Substitutions in a nanobody against an RND efflux pump membrane fusion protein

The target is a barrel-sandwich domain-containing membrane fusion protein of an RND efflux pump from Pseudomonadota, possibly just one domain of it. Its site consists mainly of valine-rich strands and neighbouring loops that carry charged residues. Every structure and outcome here comes from computational prediction, and none is measured.

Target sequence: MDLDTGARDVVVSRDALIRYPDGRITVWVVQNDGDKTSVTERRVEIGLAFDGLVQVLSGLKEGERVVVRGNESLREGQAVQLAS

Starting nanobody: QVQLQESGGGLVQAGGSLRLSCAASGGTDSIYEMAWFRQAPGKAREFAAGINLRGGYTDYEDSVKGRFTISRDNAKNTMYLQMNSLKPEDTAVYYCAALDPNVVVTRILEKNVDYWGKGTQVTVSS

A model of the two together, with the target as the first chain:
Amino acid sequence: MDLDTGARDVVVSRDALIRYPDGRITVWVVQNDGDKTSVTERRVEIGLAFDGLVQVLSGLKEGERVVVRGNESLREGQAVQLAS
Amino acid sequence: QVQLQESGGGLVQAGGSLRLSCAASGGTDSIYEMAWFRQAPGKAREFAAGINLRGGYTDYEDSVKGRFTISRDNAKNTMYLQMNSLKPEDTAVYYCAALDPNVVVTRILEKNVDYWGKGTQVTVSS
């Protein structure tokens, strides 16, 4: 089972993870639709944790953006503005 | 607003070294992801190295691995790129890049970058 095919590990900040009582672990992924920016909640499987980072075994692709601050108050499809 | 200021570029002979600096201001201590991109003459701007705030997680483009070292001084909000064993093909404008403080990425791509510096020229002569 080599899902990475020689690609680098996907890691995210621990701060991006939302842990639910039922054991689900999710992140909020930033979506760009033209000029609009919104978020969608995505289930992930995680692996090793180190130095404030967590390996993501499935659920994220290279280059996807995830929210690390204010993510506890987000809703599916919510429009967001990135800080400037 | 985040503002990025590069320094440390210049002319150096092949085999030499340079250290680039990028000072971030206006965006505070909360910037999670920063990177160096470079644009060689006549080419697209490409990722060179990236670093995250917390763990010092680093990522390098294959052609610079082992020669370039990215680092960050979080107290000064400054990122560095130590460039050793420079080659003429390293000649480029080097840009500091940063992401919105509220997000991180699994890999920094040019399209993900929210803030760019003005660039600093590195010229490596043979």

Numbering is sequential along each chain, with no antibody scheme. Substituted residues always belong to the binder, and each design is built on and compared with the best design so far. The starting nanobody has no reliably predicted placement on the target.

The first design has alanine in place of Tyr57 in CDR2 and valine in place of Tyr115 in CDR3, neither of which has contacts that can be assigned yet. It scores below the start. The placement remains uncertain, so there is no interface to explain why.

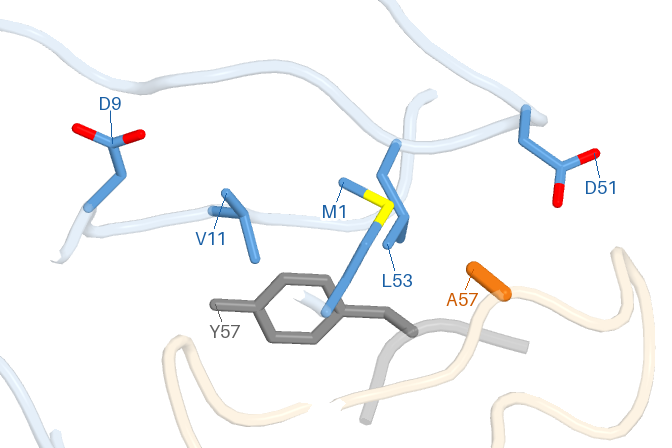
Alanine in place of Tyr57 near target Asp9, Val11 and Leu53, with the old side chain gray, the new one orange and target residues blue. These views use one predicted model apiece and draw its polar contacts as dashes; the discussion ignores those that don't recur across predictions.

Again from the start, aspartate goes in place of Val104 and alanine in place of Val105, both in CDR3 and without known partners. This scores far above the start and becomes the best design so far. A definite pose appears: Asp104 hydrogen-bonds to the backbone of target Ser13 and pairs its own backbone with target Val66, while Ala105 rests against target Arg65. Exchanging adjacent branched side chains may let the loop settle along the strand, though neither substitution is isolated.

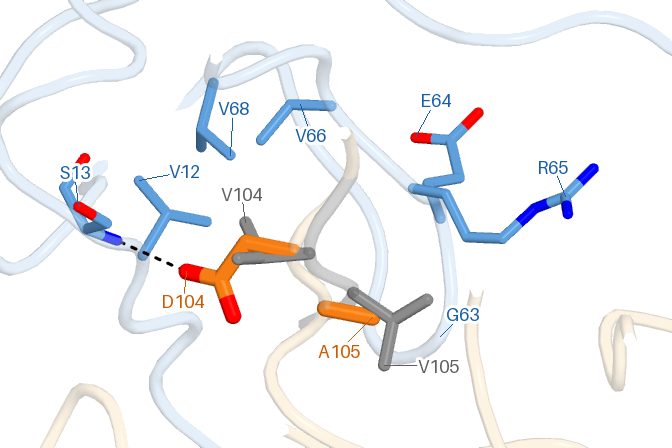
Aspartate in place of Val104 and alanine in place of Val105, with target Ser13, Arg65 and Val66.

Next come serine in place of Asp29, the CDR1 residue that forms a salt bridge with target Arg69, and valine in place of Asp104, which bonds to target Ser13 and Val66. The pair is predicted to be very harmful. Ser29 finds no lasting partner. Val104 keeps the backbone pairing and touches target Val68 but cannot bond to Ser13, and binder Thr106 loses its bond to target Val11. Either removed carboxylate could account for the drop.

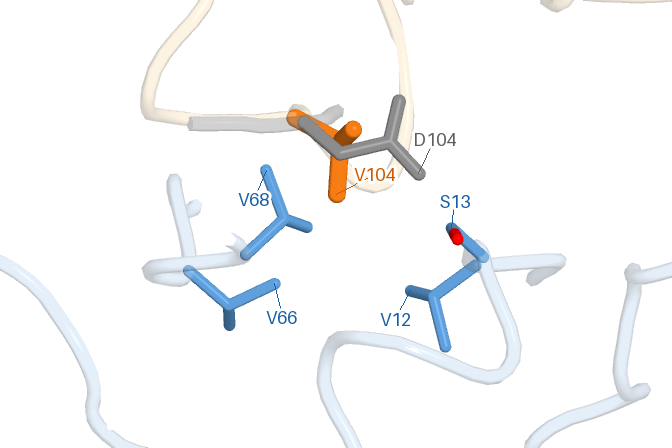
Valine in place of Asp104, with target Val12, Ser13, Val66 and Val68.

In CDR3, Asn102 pairs its backbone with target Val68 and lies against Arg69, while Leu109 covers target Gly63. With leucine in place of Asn102 and serine in place of Leu109, the design is far inferior by the score. Its placement becomes unreliable. The loop may need asparagine's backbone preferences, leucine's nonpolar cover, or both.

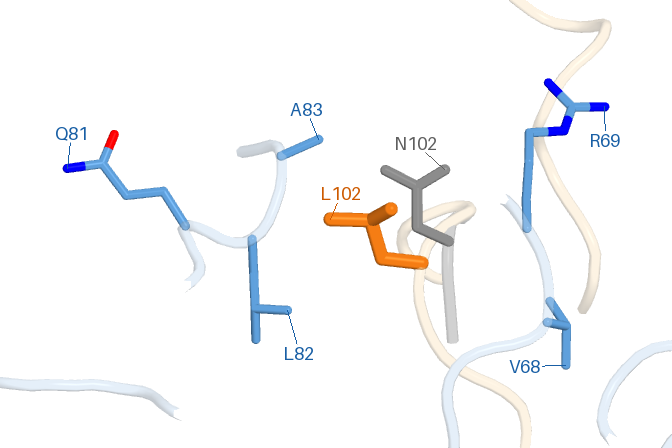
Leucine in place of Asn102, with target Val68, Arg69 and Leu82.

Another design has asparagine in place of Asp100, which touches target Leu82, and isoleucine in place of Val103, which sits among target Arg65, Val66 and Leu82. It scores below the best design so far. Asn100 still meets Leu82, Ile103 trades Val66 for Val67, and binder Tyr115 leaves target Ala83. The extra carbon may shift a snug fit, but the lost charge could also matter.

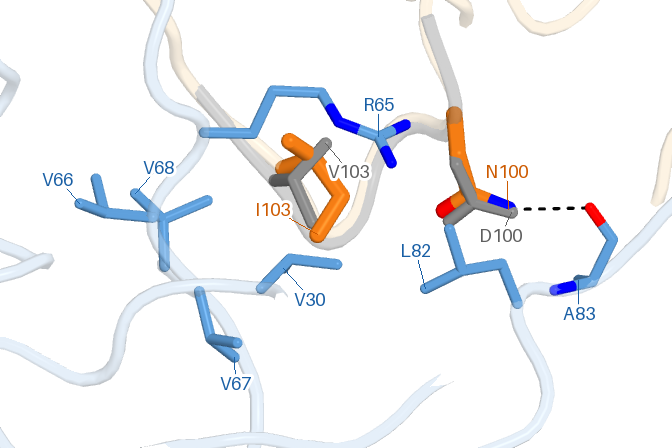
Isoleucine in place of Val103 and asparagine in place of Asp100, with target Arg65, Val66, Val67 and Leu82.

Tyrosine in place of Leu99, which only grazes target Arg65, is combined with alanine in place of Val103, the residue between target Arg65, Val66 and Leu82. The score falls far below the best design so far, and no dependable pose remains. Alanine would leave valine's space partly empty, although tyrosine's contribution cannot be separated.

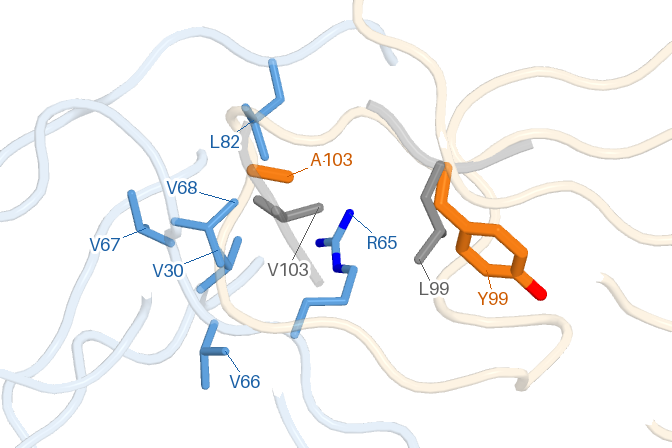
Alanine in place of Val103 and tyrosine in place of Leu99, laid onto the earlier pose beside target Arg65, Val66 and Leu82.

Asp114, late in CDR3, forms a salt bridge with target Arg65. Phenylalanine in place of Asp114, on its own, is predicted to be very harmful. The nanobody no longer has a settled position. The charge pair probably anchors this end of the loop, a job an uncharged ring cannot take over.

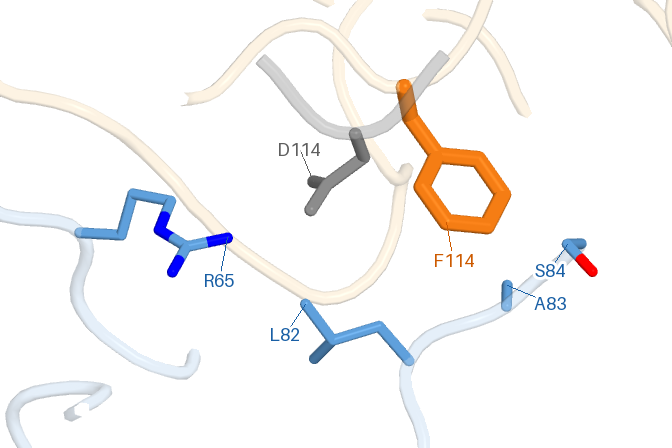
Phenylalanine in place of Asp114, with target Arg65, Leu82 and Ala83.

The next design carries glutamate in place of Asp104, the partner of target Ser13 and Val66, and isoleucine in place of Thr106, which hydrogen-bonds to the backbone of target Val11. By the score it is inferior. Glu104 keeps aspartate's bonds and lies against target Val12 and Val68. Ile106 gives up the Val11 bond, meeting target Val10 and the Leu60 to Glu64 region instead, and binder Ala105 leaves target Arg65. The added packing may not repay the lost hydroxyl and the rearranged loop.

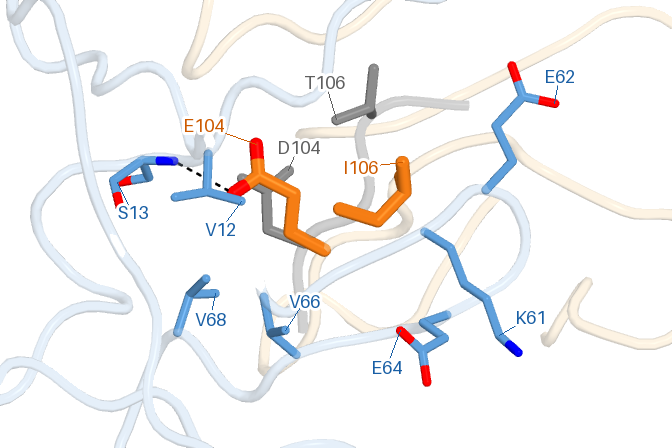
Isoleucine in place of Thr106 and glutamate in place of Asp104, with target Ser13, Glu62, Glu64 and Val66.

Asparagine in place of Glu33, a CDR1 residue with no persistent target contact, comes with serine in place of Thr106, the partner of the target Val11 backbone. This scores above the best design so far and takes its place. Asn33 also stays off the target, while Ser106 nestles against target Val10 and Val11. Binder Tyr57 reaches Val11 too, and binder Asp100 bonds to the backbone of target Ala83. The smaller serine may permit a closer approach, though an indirect effect of Asn33 is equally possible.

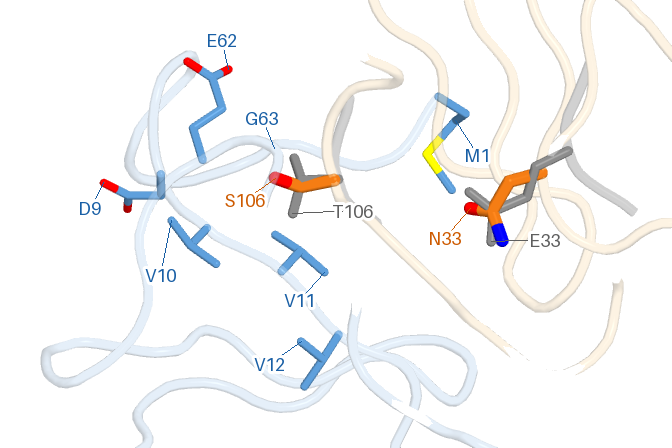
Serine in place of Thr106 and asparagine in place of Glu33, with target Val10, Val11 and Glu62.

On that background, phenylalanine goes in place of Asp104, which bonds to target Ser13 and Val66 and now touches Val68. The substitution is predicted to be helpful and is carried forward. The backbone pairing with Val66 survives, and the ring lies across target Val11, Val12, Ser13 and Leu53. Binder Tyr32 gains contact with target Ser13 and Val68 and a hydrogen bond to Asp15. Covering this largely nonpolar patch seems worth more than aspartate's bond, and valine was probably too short to do it.

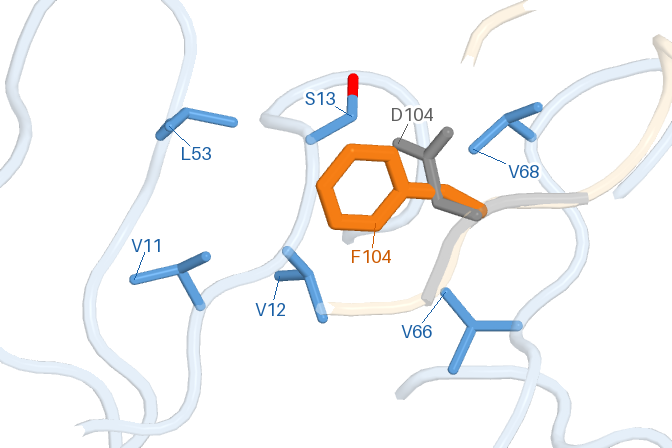
Phenylalanine in place of Asp104, with target Val11, Val12, Ser13 and Leu53.

Ser106 now bonds to the backbones of target Val11 and Glu62. With lysine in place of Ser106, the design scores far below the best design so far. Lys106 abandons those bonds for target Asp9, and the salt bridge between binder Asp59 and target Arg8 disappears. Despite the acidic neighbours, a long cationic chain appears to fit poorly where a short hydroxyl reaches the backbone.

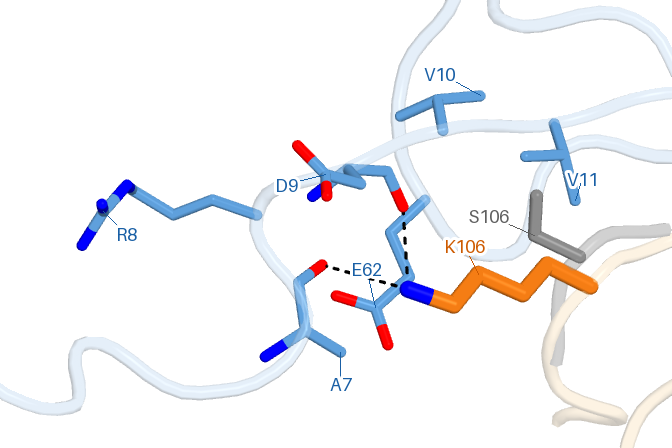
Lysine in place of Ser106, with target Asp9, Val11 and Glu62.

Arginine in place of Tyr57, which lies on target Val11 and Leu53, is paired with methionine in place of Val113, a CDR3 residue without a regular partner. The result is about level by the score and is not kept. Arg57 retains both contacts and bonds to the backbone of target Asp9, but approaches the like-charged Arg8, so gain and cost may cancel. Met113 makes no lasting contact.

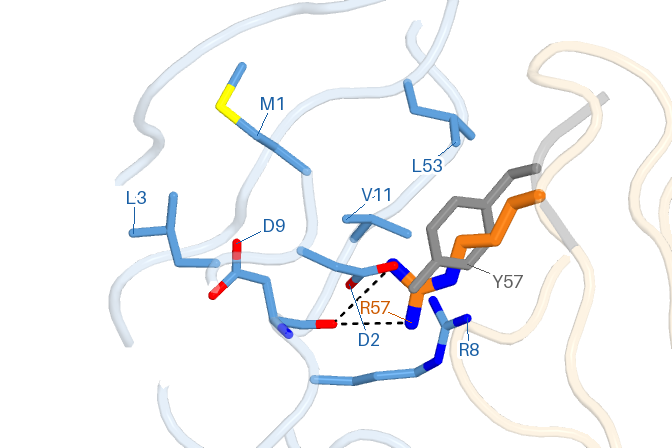
Arginine in place of Tyr57, with target Arg8, Asp9, Val11 and Leu53.

Leu99 by now rests on target Arg65. Phenylalanine in place of Leu99 is predicted to be harmless, with no clear gain, so leucine stays. The ring meets the same arginine, binder Asn112 adds a bond to it, and the Asp59 salt bridge is lost. This tolerance of a ring hints that Ala103 was the greater problem in the earlier design with Tyr99.

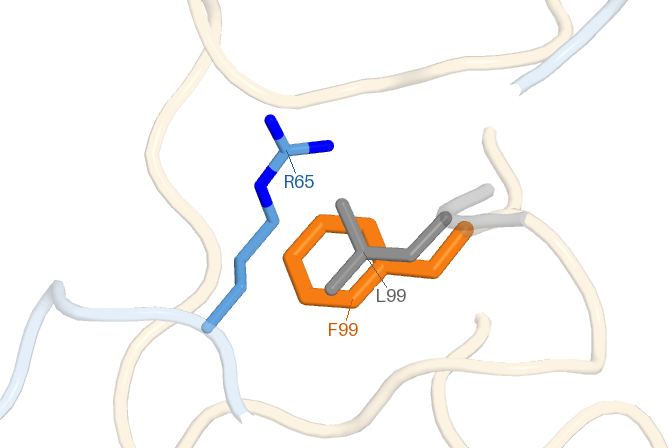
Phenylalanine in place of Leu99, with target Arg65.

Proline is then tried in place of Val103, which still contacts target Arg65, Val66 and Leu82. This design is far inferior by the score and cannot be placed with confidence. Proline changes the packing shape and constrains the backbone, probably disturbing the pairing made by the residues on either side.

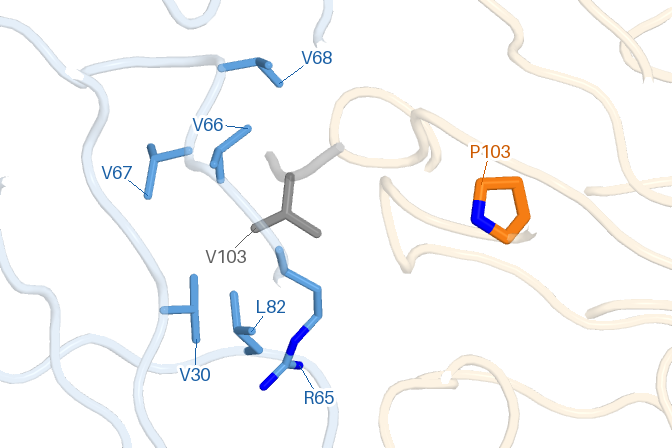
Proline in place of Val103, laid onto the earlier pose beside target Arg65, Val66 and Leu82.

Valine in place of Asn102, the backbone partner of target Val68, accompanies proline in place of Ala105, which touches target Arg65. Together they are predicted to be very harmful, and the pose becomes uncertain. Both restrict backbone geometry in the segment that follows the target strand, so either could be responsible.

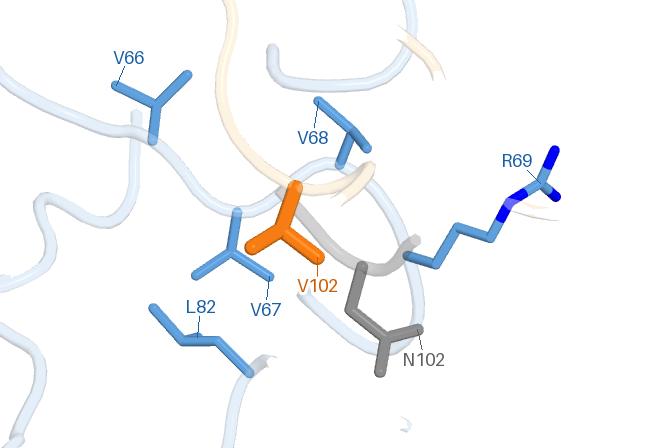
Valine in place of Asn102, with target Val67, Val68 and Arg69.

Isoleucine in place of Arg54, a CDR2 residue that skims target Asp51 and Gly52, is combined with lysine in place of Ser106, the partner of target Val11 and Glu62. The design scores far below the best design so far. Ile54 settles against target Ser13, Gly52 and Leu53, while Lys106 again bonds to target Asp9 and the Asp59 salt bridge breaks. Lysine alone gives a large drop, so this says little about isoleucine.

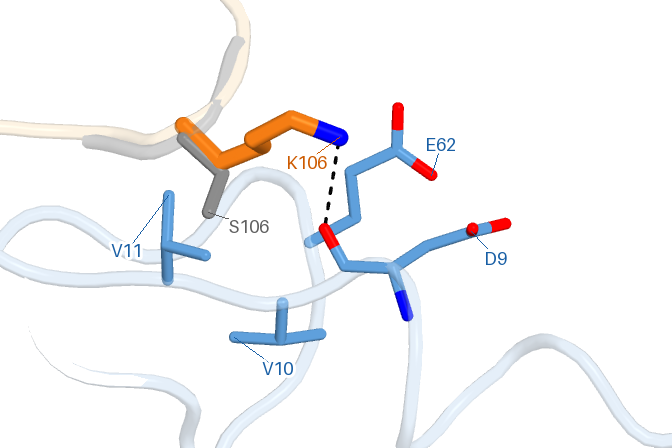
Lysine in place of Ser106, with target Asp9, Val10, Val11 and Glu62.

Tyr115 lies against target Ala83. Arginine in place of Tyr115 scores far below the best design so far. Arg115 holds no consistent target contact. One lost contact hardly explains so large a drop, and the ring may also support the base of CDR3.

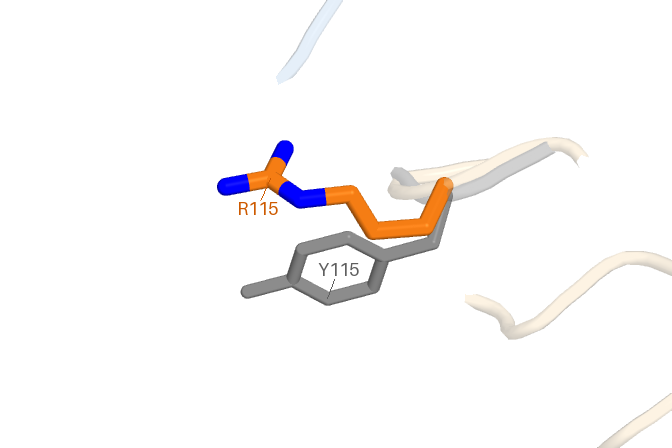
Arginine in place of Tyr115, with the old binder laid onto the new pose and no target residue near enough to draw.

The best design overall carries Asn33, Phe104, Ala105 and Ser106. It scores far above the start and has a confidently predicted interface.

Final nanobody: QVQLQESGGGLVQAGGSLRLSCAASGGTDSIYNMAWFRQAPGKAREFAAGINLRGGYTDYEDSVKGRFTISRDNAKNTMYLQMNSLKPEDTAVYYCAALDPNVFASRILEKNVDYWGKGTQVTVSS

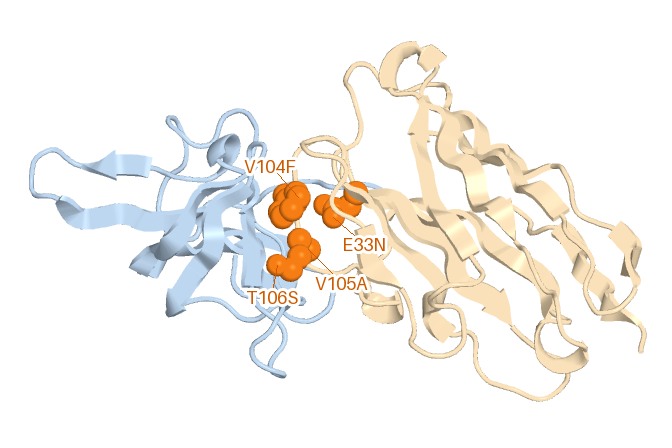
The whole final complex, with the target pale blue, the binder pale orange and side chains that differ from the start as orange spheres.

The predictions favor a CDR3 that runs along the target's backbone, with Asn102 paired to target Val68, Phe104 to Val66, and Ser106 and Arg107 to Glu62. They favor valine at binder position 103, an aromatic ring at 104 over target Val11 and Leu53, alanine at 105 and a small hydroxyl side chain at 106. Tyrosine is preferred at 115, beside target Ala83. The target's arginines suit acidic partners, most clearly Asp114 for Arg65, with less direct support for Asp29 at Arg69 and Asp59 at Arg8. Binder positions 57, 99 and 113 appear more tolerant. The predictions disfavor proline within the paired segment, lysine at 106, phenylalanine at 114, arginine at 115 and, from combined substitutions only, resizing Val103 or making position 102 nonpolar.